The target is a helix-turn-helix transcriptional regulator from Staphylococcaceae.

Target sequence: MTELTLKEWRSRRNLTQPELAKRVGISPSTYNIWENNPEIIKPKDAFKIAKALMVSIDEIIFLKEESYFKYVLVEDKEKVAT

Starting antibody Fv, numbered sequentially along each chain: VH: EVQLVESGGGLVQPGKSLKLSCEASGFDFEVFTMHWVRQAPGRGLESVAYITGNGESTKYADAVKGRFTVSRDNAKNLLFLQMNILKSEDTAMYYCARSLRGFRYWGQGTMVTVSS VL: DIQMTQSPSSLPASLGDRVTINCQASQDIGNRLNWYQQKPGKAPKLLIYYNEPVDDGVPSRFSGSGSGRDSSFTISSLESEDIGSYYCQQTYDSPYTFGPGTKLEIK

Folding the sequences together gives this model.
């Protein structure tokens, strides 16, 4: 299984930050902040990004530093709160 | 609510084929890697195959490589396992499971018995 | 493929005991080790992800630890509902292999 950062997946899909932001439904500046600080991304938004990149959520590395460990996206029960 | 329901199990003779299905609901199926895991009666768990959300990446256990094919239909929320050239050692309960931070959701399984 | 072993294969224990199950990988897997509980006739249930209990429904008496090749699962005070089989699973490299299991029984 290929696991890549947001930047690496976006590059592999040949998308600019504004193009991916449009697919997700957010501003380019918001996407830029998220790509550089993926730990702040809420689970509902992470699923939208995975869908826009056409990958599984577990293929995306959401940690920004070398200390990659158990802190990837936390909530797989992103049931929409009603 | 996340739900996974396997079907298609049964009794088959060695050398025959069988196709299992797993119907998913309650989540956005296309963004999750899905797994097949089996358990022979009285035995442990064994990973069989997985397929990523868009279907671009698949992997198989050595014991089933070349005989089993995993696939998915994201429009219908279905995961499949085509099992060809079945052997007695393929007798097991077959589960589908959803992968994100471990296998948190499992179906109840469908039993496959391969016997002459 | 990364091979997993577990010890012991069968573990009789008394209520209130501290129970420890060990798991070894054939190579360094960091902390990418999960633990599952399985009751007879049921699908497995994820208890421990990367050495931490998952949030929902896992009693505080369950814990995991380890790094490298060696990991362990501990029940601090055994309760009757803890009877069942326990499996470790590595997710460092695919295929994600399981240990052979440990059957926990009341003696």
């Amino acid at each position: 299984m290929t696991e890549l950062t947001l930047k690496e997946w976006r590059s592999r899909r040949n998308l600019t930050q504004p193009e991916l932001a449009k697919r997700v439904g957010i501003s380019p500046s918001t996407y830029n902040i998220w790509e550089n600080n993926p730990e702040i991304i809420k689970p509902k938004d992470a699923f939208k990004i995975a869908k826009a990149l056409m990958v599984s959520i577990d293929e995306i590395i959401f940690l920004k530093e070398e200390s990659y460990f158990k802190y990837v996206l936390v909530e797989d029960k992103e049931k929409v709160a009603t | 609510e996340v739900q996974l329901v396997e079907s298609g199990g049964g009794l088959v003779q060695p050398g025959k084929s069988l196709k299992l299905s797993c119907e998913a609901s309650g989540f956005d199926f296309e963004v999750f890697t899905m797994h097949w895991v089996r358990q022979a009666p009285g035995r442990g768990l064994e990973s069989v195959a997985y397929i990523t959300g868009n279907g671009e990446s698949t992997k198989y256990a050595d014991a089933v490589k070349g005989r089993f094919t995993v696939s998915r239909d994201n429009a219908k929320n279905l995961l499949f396992l085509q099992m060809n050239i079945l052997k007695s050692e393929d007798t097991a309960m077959y589960y589908c499971a959803r992968s994100l931070r471990g296998f948190r959701y499992w179906g109840q399984g469908t039993m496959v018995t391969v016997s002459s | 493929d990364i091979q997993m072993t577990q010890s012991p294969s069968s573990l009789p224990a008394s209520l209130g005991d501290r129970v420890t199950i060990n798991c070894q990988a054939s190579q360094d897997i960091g902390n990418r080790l999960n633990w599952y509980q399985q009751k007879p006739g049921k699908a497995p249930k994820l208890l421990i992800y990367y050495n931490e209990p998952v949030d929902d429904g896992v009693p505080s008496r369950f814990s995991g630890s380890g790094s490298g090749r060696d990991s362990s699962f501990t029940i601090s005070s055994l309760e009757s509902e803890d009877i069942g089989s326990y499996y470790c699973q590595q997710t460092y490299d695919s295929p994600y292999t399981f240990g052979p299991g440990t059957k926990l029984e009341i003696k």

All structures and outcomes here are predictions from a model, and none has been checked by experiment.

Q: What does Y to W at position 50 of the light chain, in CDR-L2, do?

A: Predicted binding is essentially unchanged, so the starting design remains the baseline, the best design so far. Light Y50 has no steady contact, and the larger W only grazes target E66. The pose shifts and heavy L100 meets target V72, to no clear benefit.

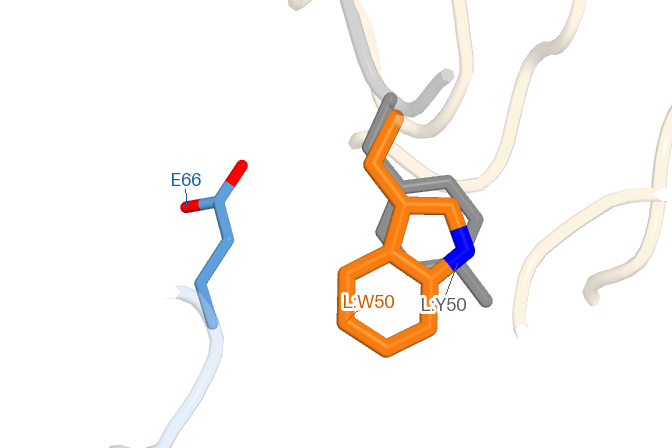
Light Y to W at position 50 near target E66, with the old binder laid onto the new pose, the old side chain gray, the new one orange and the target blue. The close-ups each come from a single predicted structure, whose polar contacts are dashed; only those that persist from model to model count as bonds in the text.

Q: How does T to Y at heavy position 52, in CDR-H2, fare?

A: It is predicted to bind far worse and is dropped. Heavy T52 rests against target E59, whereas the variant cannot be placed reliably. An aromatic ring probably needs more room than this site offers.

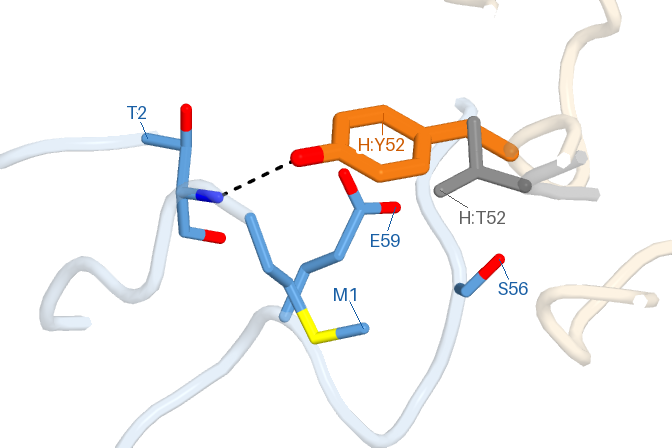
Heavy T to Y at position 52, with target M1, T2, S56 and E59.

Q: What about G to N at heavy position 53, in the same loop?

A: Predicted affinity is lower, and the baseline stays. The backbone of heavy G53 hydrogen-bonds to target S56, a close approach that a side chain may obstruct. The variant's pose is too uncertain to confirm this.

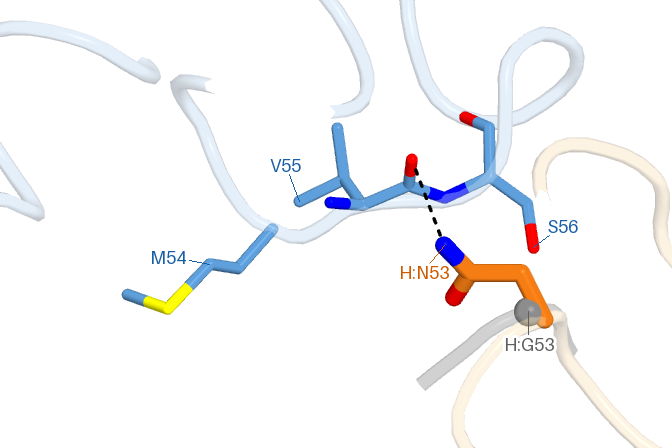
Heavy G to N at position 53, with target M54, V55 and S56.

Q: What follows from combining heavy G to A at position 53, L to K at 100 and R to Y at 104 with light S to G at 94?

A: The predicted effect is negative, and none is kept. In the baseline, heavy L100 in CDR-H3 lies against target F47 and I57, while heavy R104 and light S94 only skim the target. The variant has no dependable pose. Putting charge on a hydrophobic patch or crowding target S56 could be responsible, but this round cannot separate them.

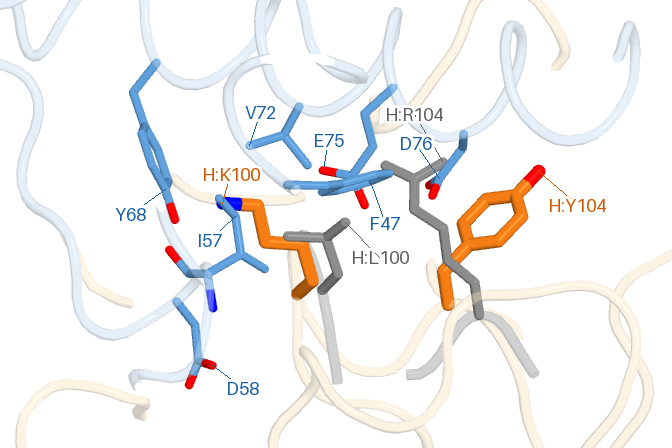
Heavy L to K at position 100 and R to Y at 104, with target residues including F47, I57 and V72.

Q: What happens with T to H at heavy position 33, in CDR-H1?

A: Predicted binding is greatly reduced, so T stays. Heavy T33 touches target M1 and hydrogen-bonds to target S56 and D58. No trustworthy pose emerges with H, whose ring may not fit this polar network.

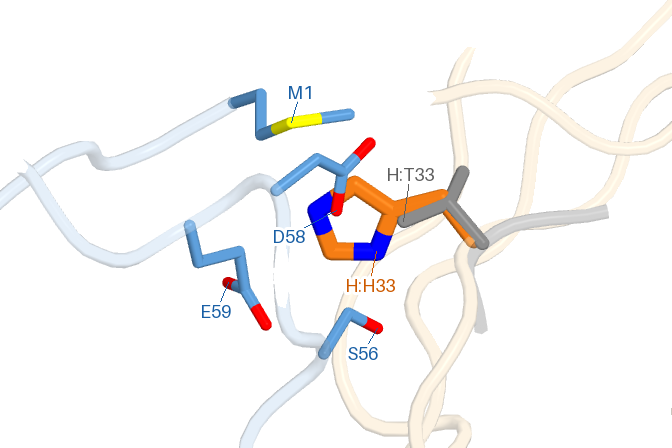
Heavy T to H at position 33, laid onto the earlier pose, with target M1, S56, D58 and E59.

Q: How does T to W at heavy position 52 compare with the baseline?

A: It comes out far behind in the prediction and is discarded. As with Y, replacing the compact T beside target E59 leaves the pose uncertain, strengthening the inference that space is tight.

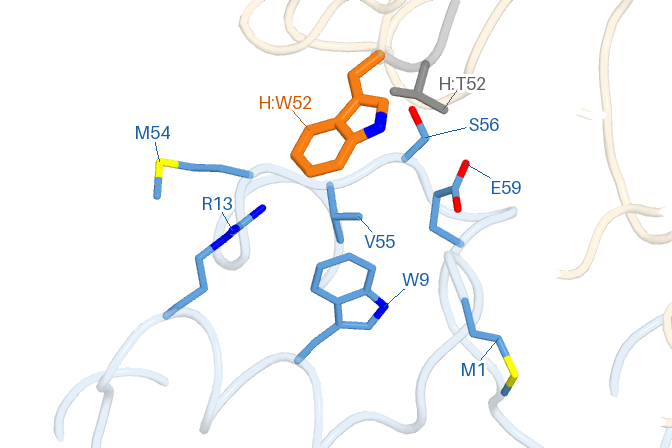
Heavy T to W at position 52, with target residues including M1, W9, S56 and E59.

Q: What is the effect of Y to K at light position 92, in CDR-L3?

A: Predicted binding is improved, and this becomes the baseline. Neither residue contacts the target steadily, so there is no direct explanation. The pose shifts, bringing heavy L100 against target V72 and light D55 into a salt bridge with target K77, which suggests an indirect effect.

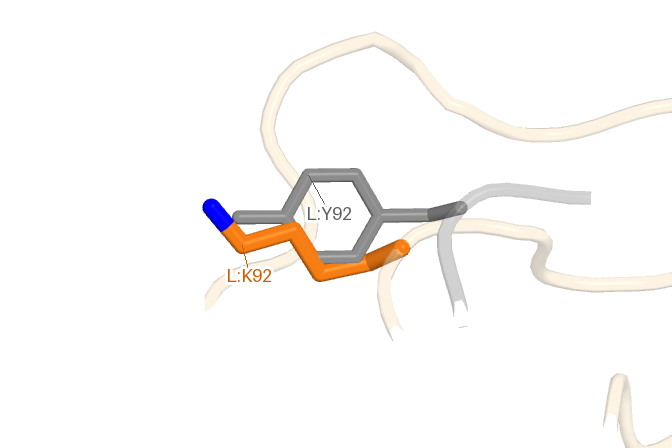
Light Y to K at position 92, with no target residue near enough to draw.

Q: What comes of heavy T to S at position 33, L to H at 100 and R to V at 104, plus light D to S at 55?

A: The set is predicted to bind worse and is left behind. Heavy S33 still bonds to target S56 and D58 but lets go of M1, and heavy H100 keeps target I57 and V72 but loses F69. Heavy V104 gives up target L73, and light S55 loses the salt bridge to target K77.

In the shifted pose, heavy S99 gains a hydrogen bond to target D58, while heavy Y50 loses its bond to target M1. The losses plausibly add up, though none is isolated.

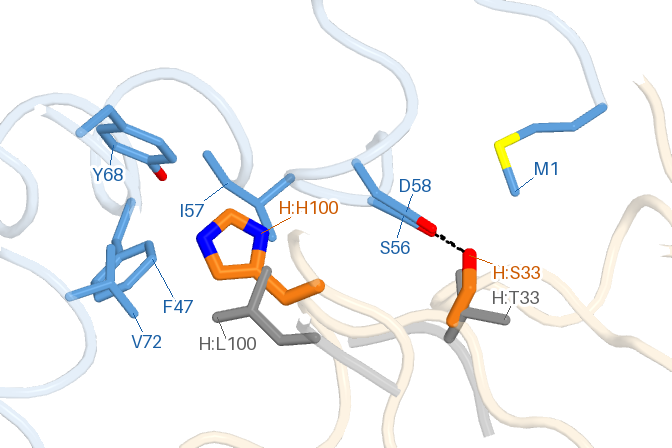
Heavy L to H at position 100 and T to S at 33, with target residues including M1, S56, I57 and D58.

Q: What about heavy F to L at position 32, T to E at 33 and N to Q at 54, with light Y to E at 49?

A: Predicted affinity is much lower, and the baseline holds. Beforehand, heavy F32 covers target F47 and I57, heavy N54 bonds to the backbone of target M54, and light Y49, in the framework, has no steady contact. The variant's placement is unresolved. One possible cause is repulsion between heavy E33 and target D58.

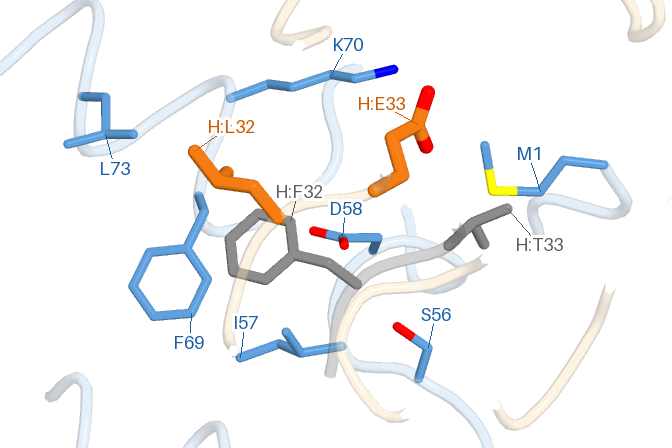
Heavy T to E at position 33 and F to L at 32, with target residues including S56, I57 and D58.

Q: What does S to P at light position 94, in CDR-L3, do?

A: The predicted effect is about neutral, and S stays. The nonpolar ring of light P94 settles against target M1, which S only brushes. However, heavy T33 and Y50 each lose an interaction with that residue, and light D55 loses packing against target K77, perhaps cancelling the gain.

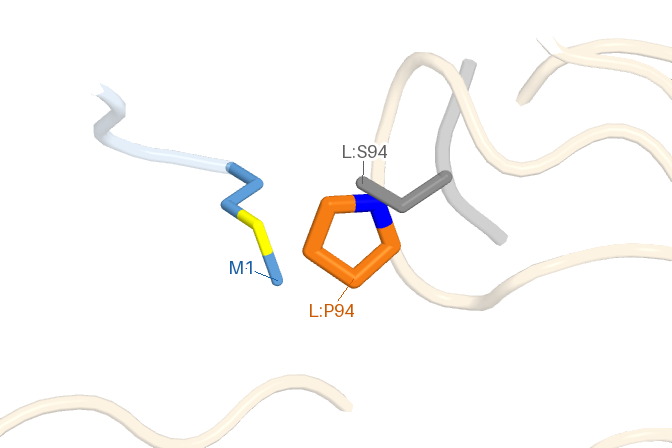
Light S to P at position 94, with target M1.

Q: How do heavy G to D at position 53 and R to H at 98 fare alongside light Y to H at 49 and D to T at 55?

A: They come out far behind in the prediction and are dropped. The mutations remove the glycine beside target S56 and the charges that pair heavy R98 with target D76 and light D55 with target K77. Without a reliable pose, the blame cannot be divided.

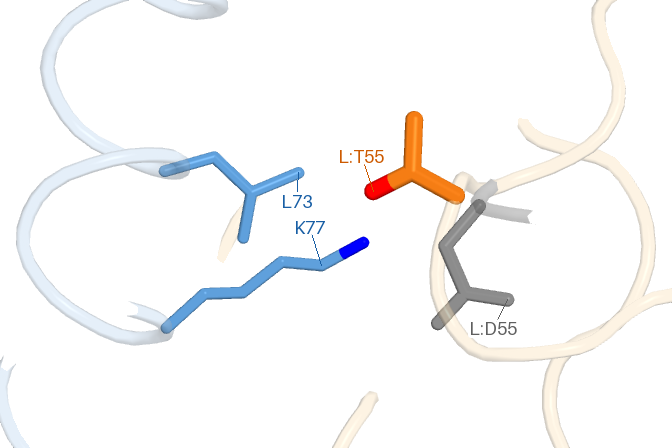
Light D to T at position 55, laid onto the earlier pose, with target L73 and K77.

Q: What happens with L to Y at heavy position 100, in CDR-H3?

A: Predicted affinity is higher, and the mutation joins light K92 in the baseline. Heavy L100 contacts target I57, F69 and V72, whereas Y100 lies against F47 and I57 in a shifted pose. A broad aromatic ring may suit that hydrophobic patch better. Heavy S99 also gains a hydrogen bond to target D58, although heavy R98 loses its salt bridge to target D76 and heavy R101 leaves target F69.

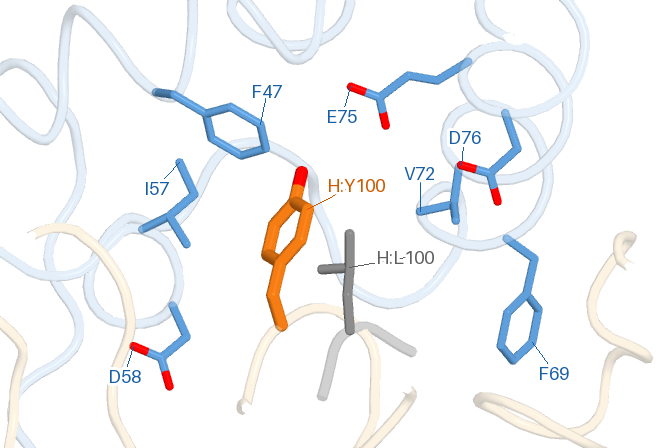
Heavy L to Y at position 100, with target residues including F47, I57, F69 and V72.

Q: What is the effect of E to K at light position 52, in CDR-L2?

A: Predicted binding is about the same, and the mutation is not adopted. Light E52 leans on target F69, while K hardly reaches it. Neither that contact nor the charge seems to matter much here.

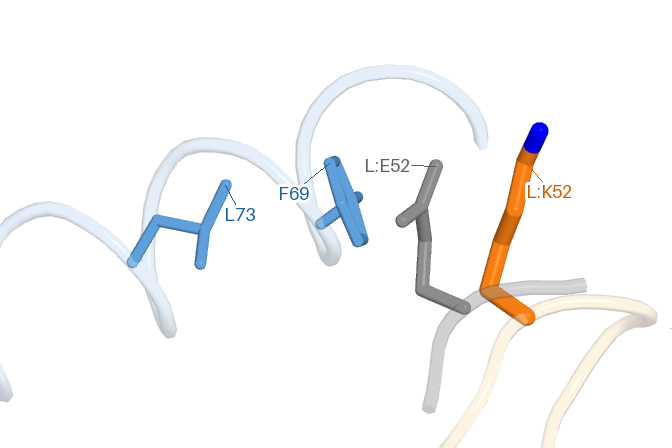
Light E to K at position 52, with target F69 and L73.

Q: What follows from heavy D to I at position 28, T to Y at 52 and S to G at 99, with light R to I at 32?

A: The predicted effect is strongly negative, and the baseline stands. The replaced side chains supply salt bridges from heavy D28 to target K51 and light R32 to target E3, and a hydrogen bond from heavy S99 to target D58. The new pose is uncertain, but heavy Y52, damaging alone in an earlier round, may be explanation enough.

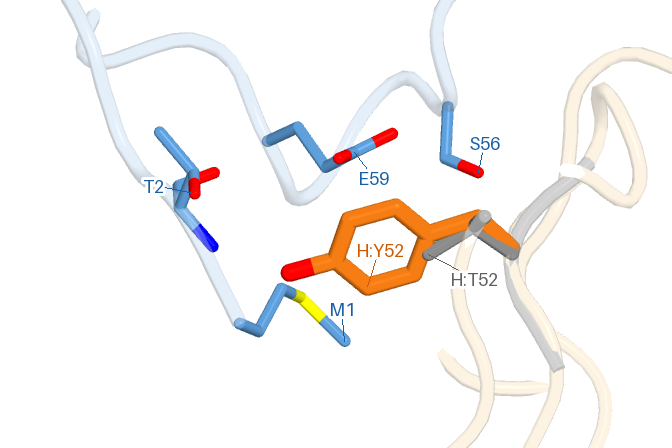
Heavy T to Y at position 52, laid onto the earlier pose, with target M1, T2, S56 and E59.

Q: What comes of heavy N to G at position 54 and T to I at 58, with light E to K at 52 and P to L at 95?

A: The combination is predicted to bind better, and all four enter the baseline. Heavy G54 gives up the hydrogen bond to target M54, light K52 leaves target F69, and the other two positions have no steady contact before or after.

The pose shifts: heavy V31 reaches target F47, heavy E56 meets target W9, and the heavy T33 backbone bonds to target S56. Meanwhile heavy F32, heavy S99 and light R32 lose target I57, D58 and E3, respectively. Glycine may let CDR-H2 settle differently, but no single mutation can be credited.

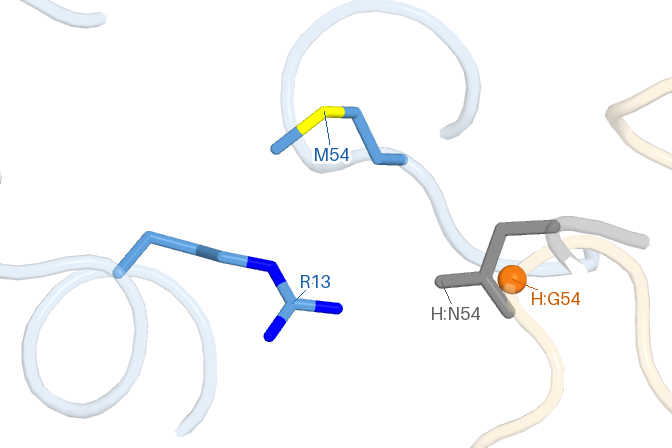
Heavy N to G at position 54, with target R13 and M54.

Q: What about heavy S to W at position 57 and R to E at 104, with light Y to L at 50 and D to Y at 55?

A: Predicted binding is sharply reduced, and none is kept. Heavy W57, in CDR-H2, still touches target M1 but loses the hydrogen bonds S makes to target T2. Light L50 retains little of the contact Y makes with target F69, and light position 55 only grazes target K79 either way. Heavy E104 removes a like charge near target K79, and the shifted pose restores heavy F32 to target I57 and light R32 to target E3. The losses appear to outweigh these gains.

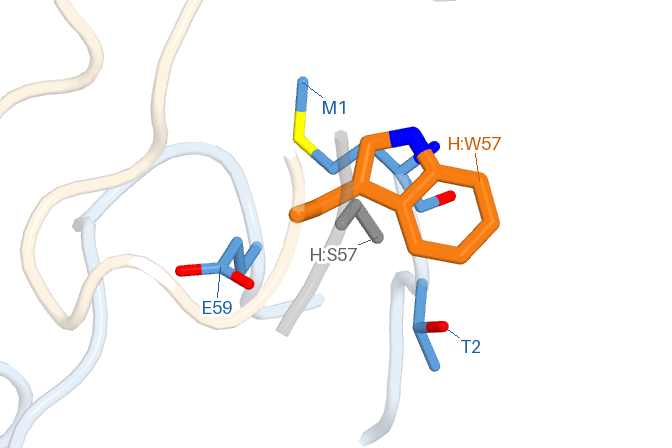
Heavy S to W at position 57, with target M1, T2 and E59.

Q: How does V to F at heavy position 31, in CDR-H1, fare?

A: It is predicted to bind far worse, so V stays. Heavy V31 nestles among target F47, A50 and K51. F keeps F47 and the backbone hydrogen bond with target I57, but loses A50 and K51 in a different pose. The ring is probably too large for this niche.

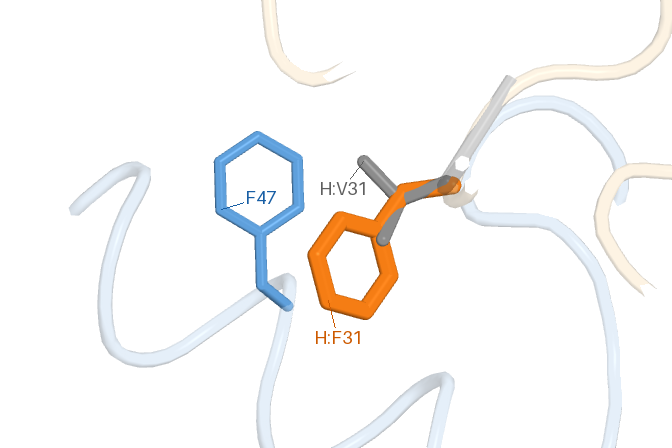
Heavy V to F at position 31 beside target F47, with the old binder laid onto the new pose.

The best design overall comes out far ahead of the start in the prediction, with a confidently modelled interface. It carries heavy G54, I58 and Y100 and light K52, K92 and L95.

Final sequence: VH: EVQLVESGGGLVQPGKSLKLSCEASGFDFEVFTMHWVRQAPGRGLESVAYITGGGESIKYADAVKGRFTVSRDNAKNLLFLQMNILKSEDTAMYYCARSYRGFRYWGQGTMVTVSS VL: DIQMTQSPSSLPASLGDRVTINCQASQDIGNRLNWYQQKPGKAPKLLIYYNKPVDDGVPSRFSGSGSGRDSSFTISSLESEDIGSYYCQQTKDSLYTFGPGTKLEIK

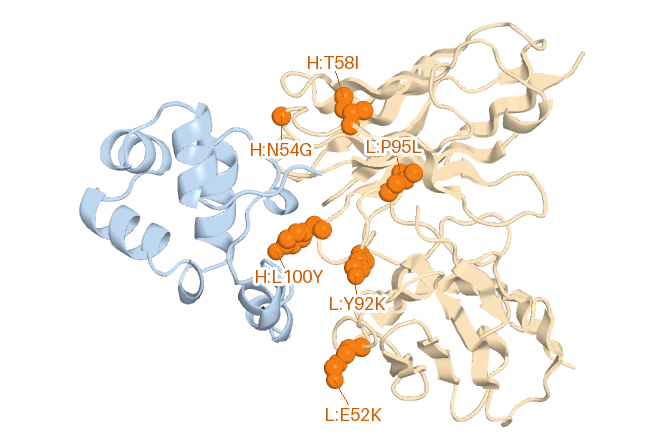
The final complex, with the target pale blue, the binder pale orange and side chains that differ from the start as orange spheres.

The predictions favor an interface carried mainly by the heavy chain. The target's hydrophobic patch around F47 and I57 suits aromatic heavy Y100 and F32 beside a compact heavy V31. Target S56, D58 and E59 suit small hydrogen-bonding partners, heavy T33, T52 and G53, while heavy Y50 and S57 hold target M1 and T2. Complementary charges surround these: heavy D28 and E30 pair with target K51, heavy E56 with target R12 and R13, and heavy R101 with target E75 and D76.

The predictions also favor light K92 and, as a group, heavy G54 and I58 with light K52 and L95, despite little direct contact. They disfavor bulky rings at heavy positions 31, 33 and 52 and the replacement of heavy G53. Less certainly, since the evidence comes from combined mutations, they disfavor K or H at heavy position 100 and W at heavy position 57.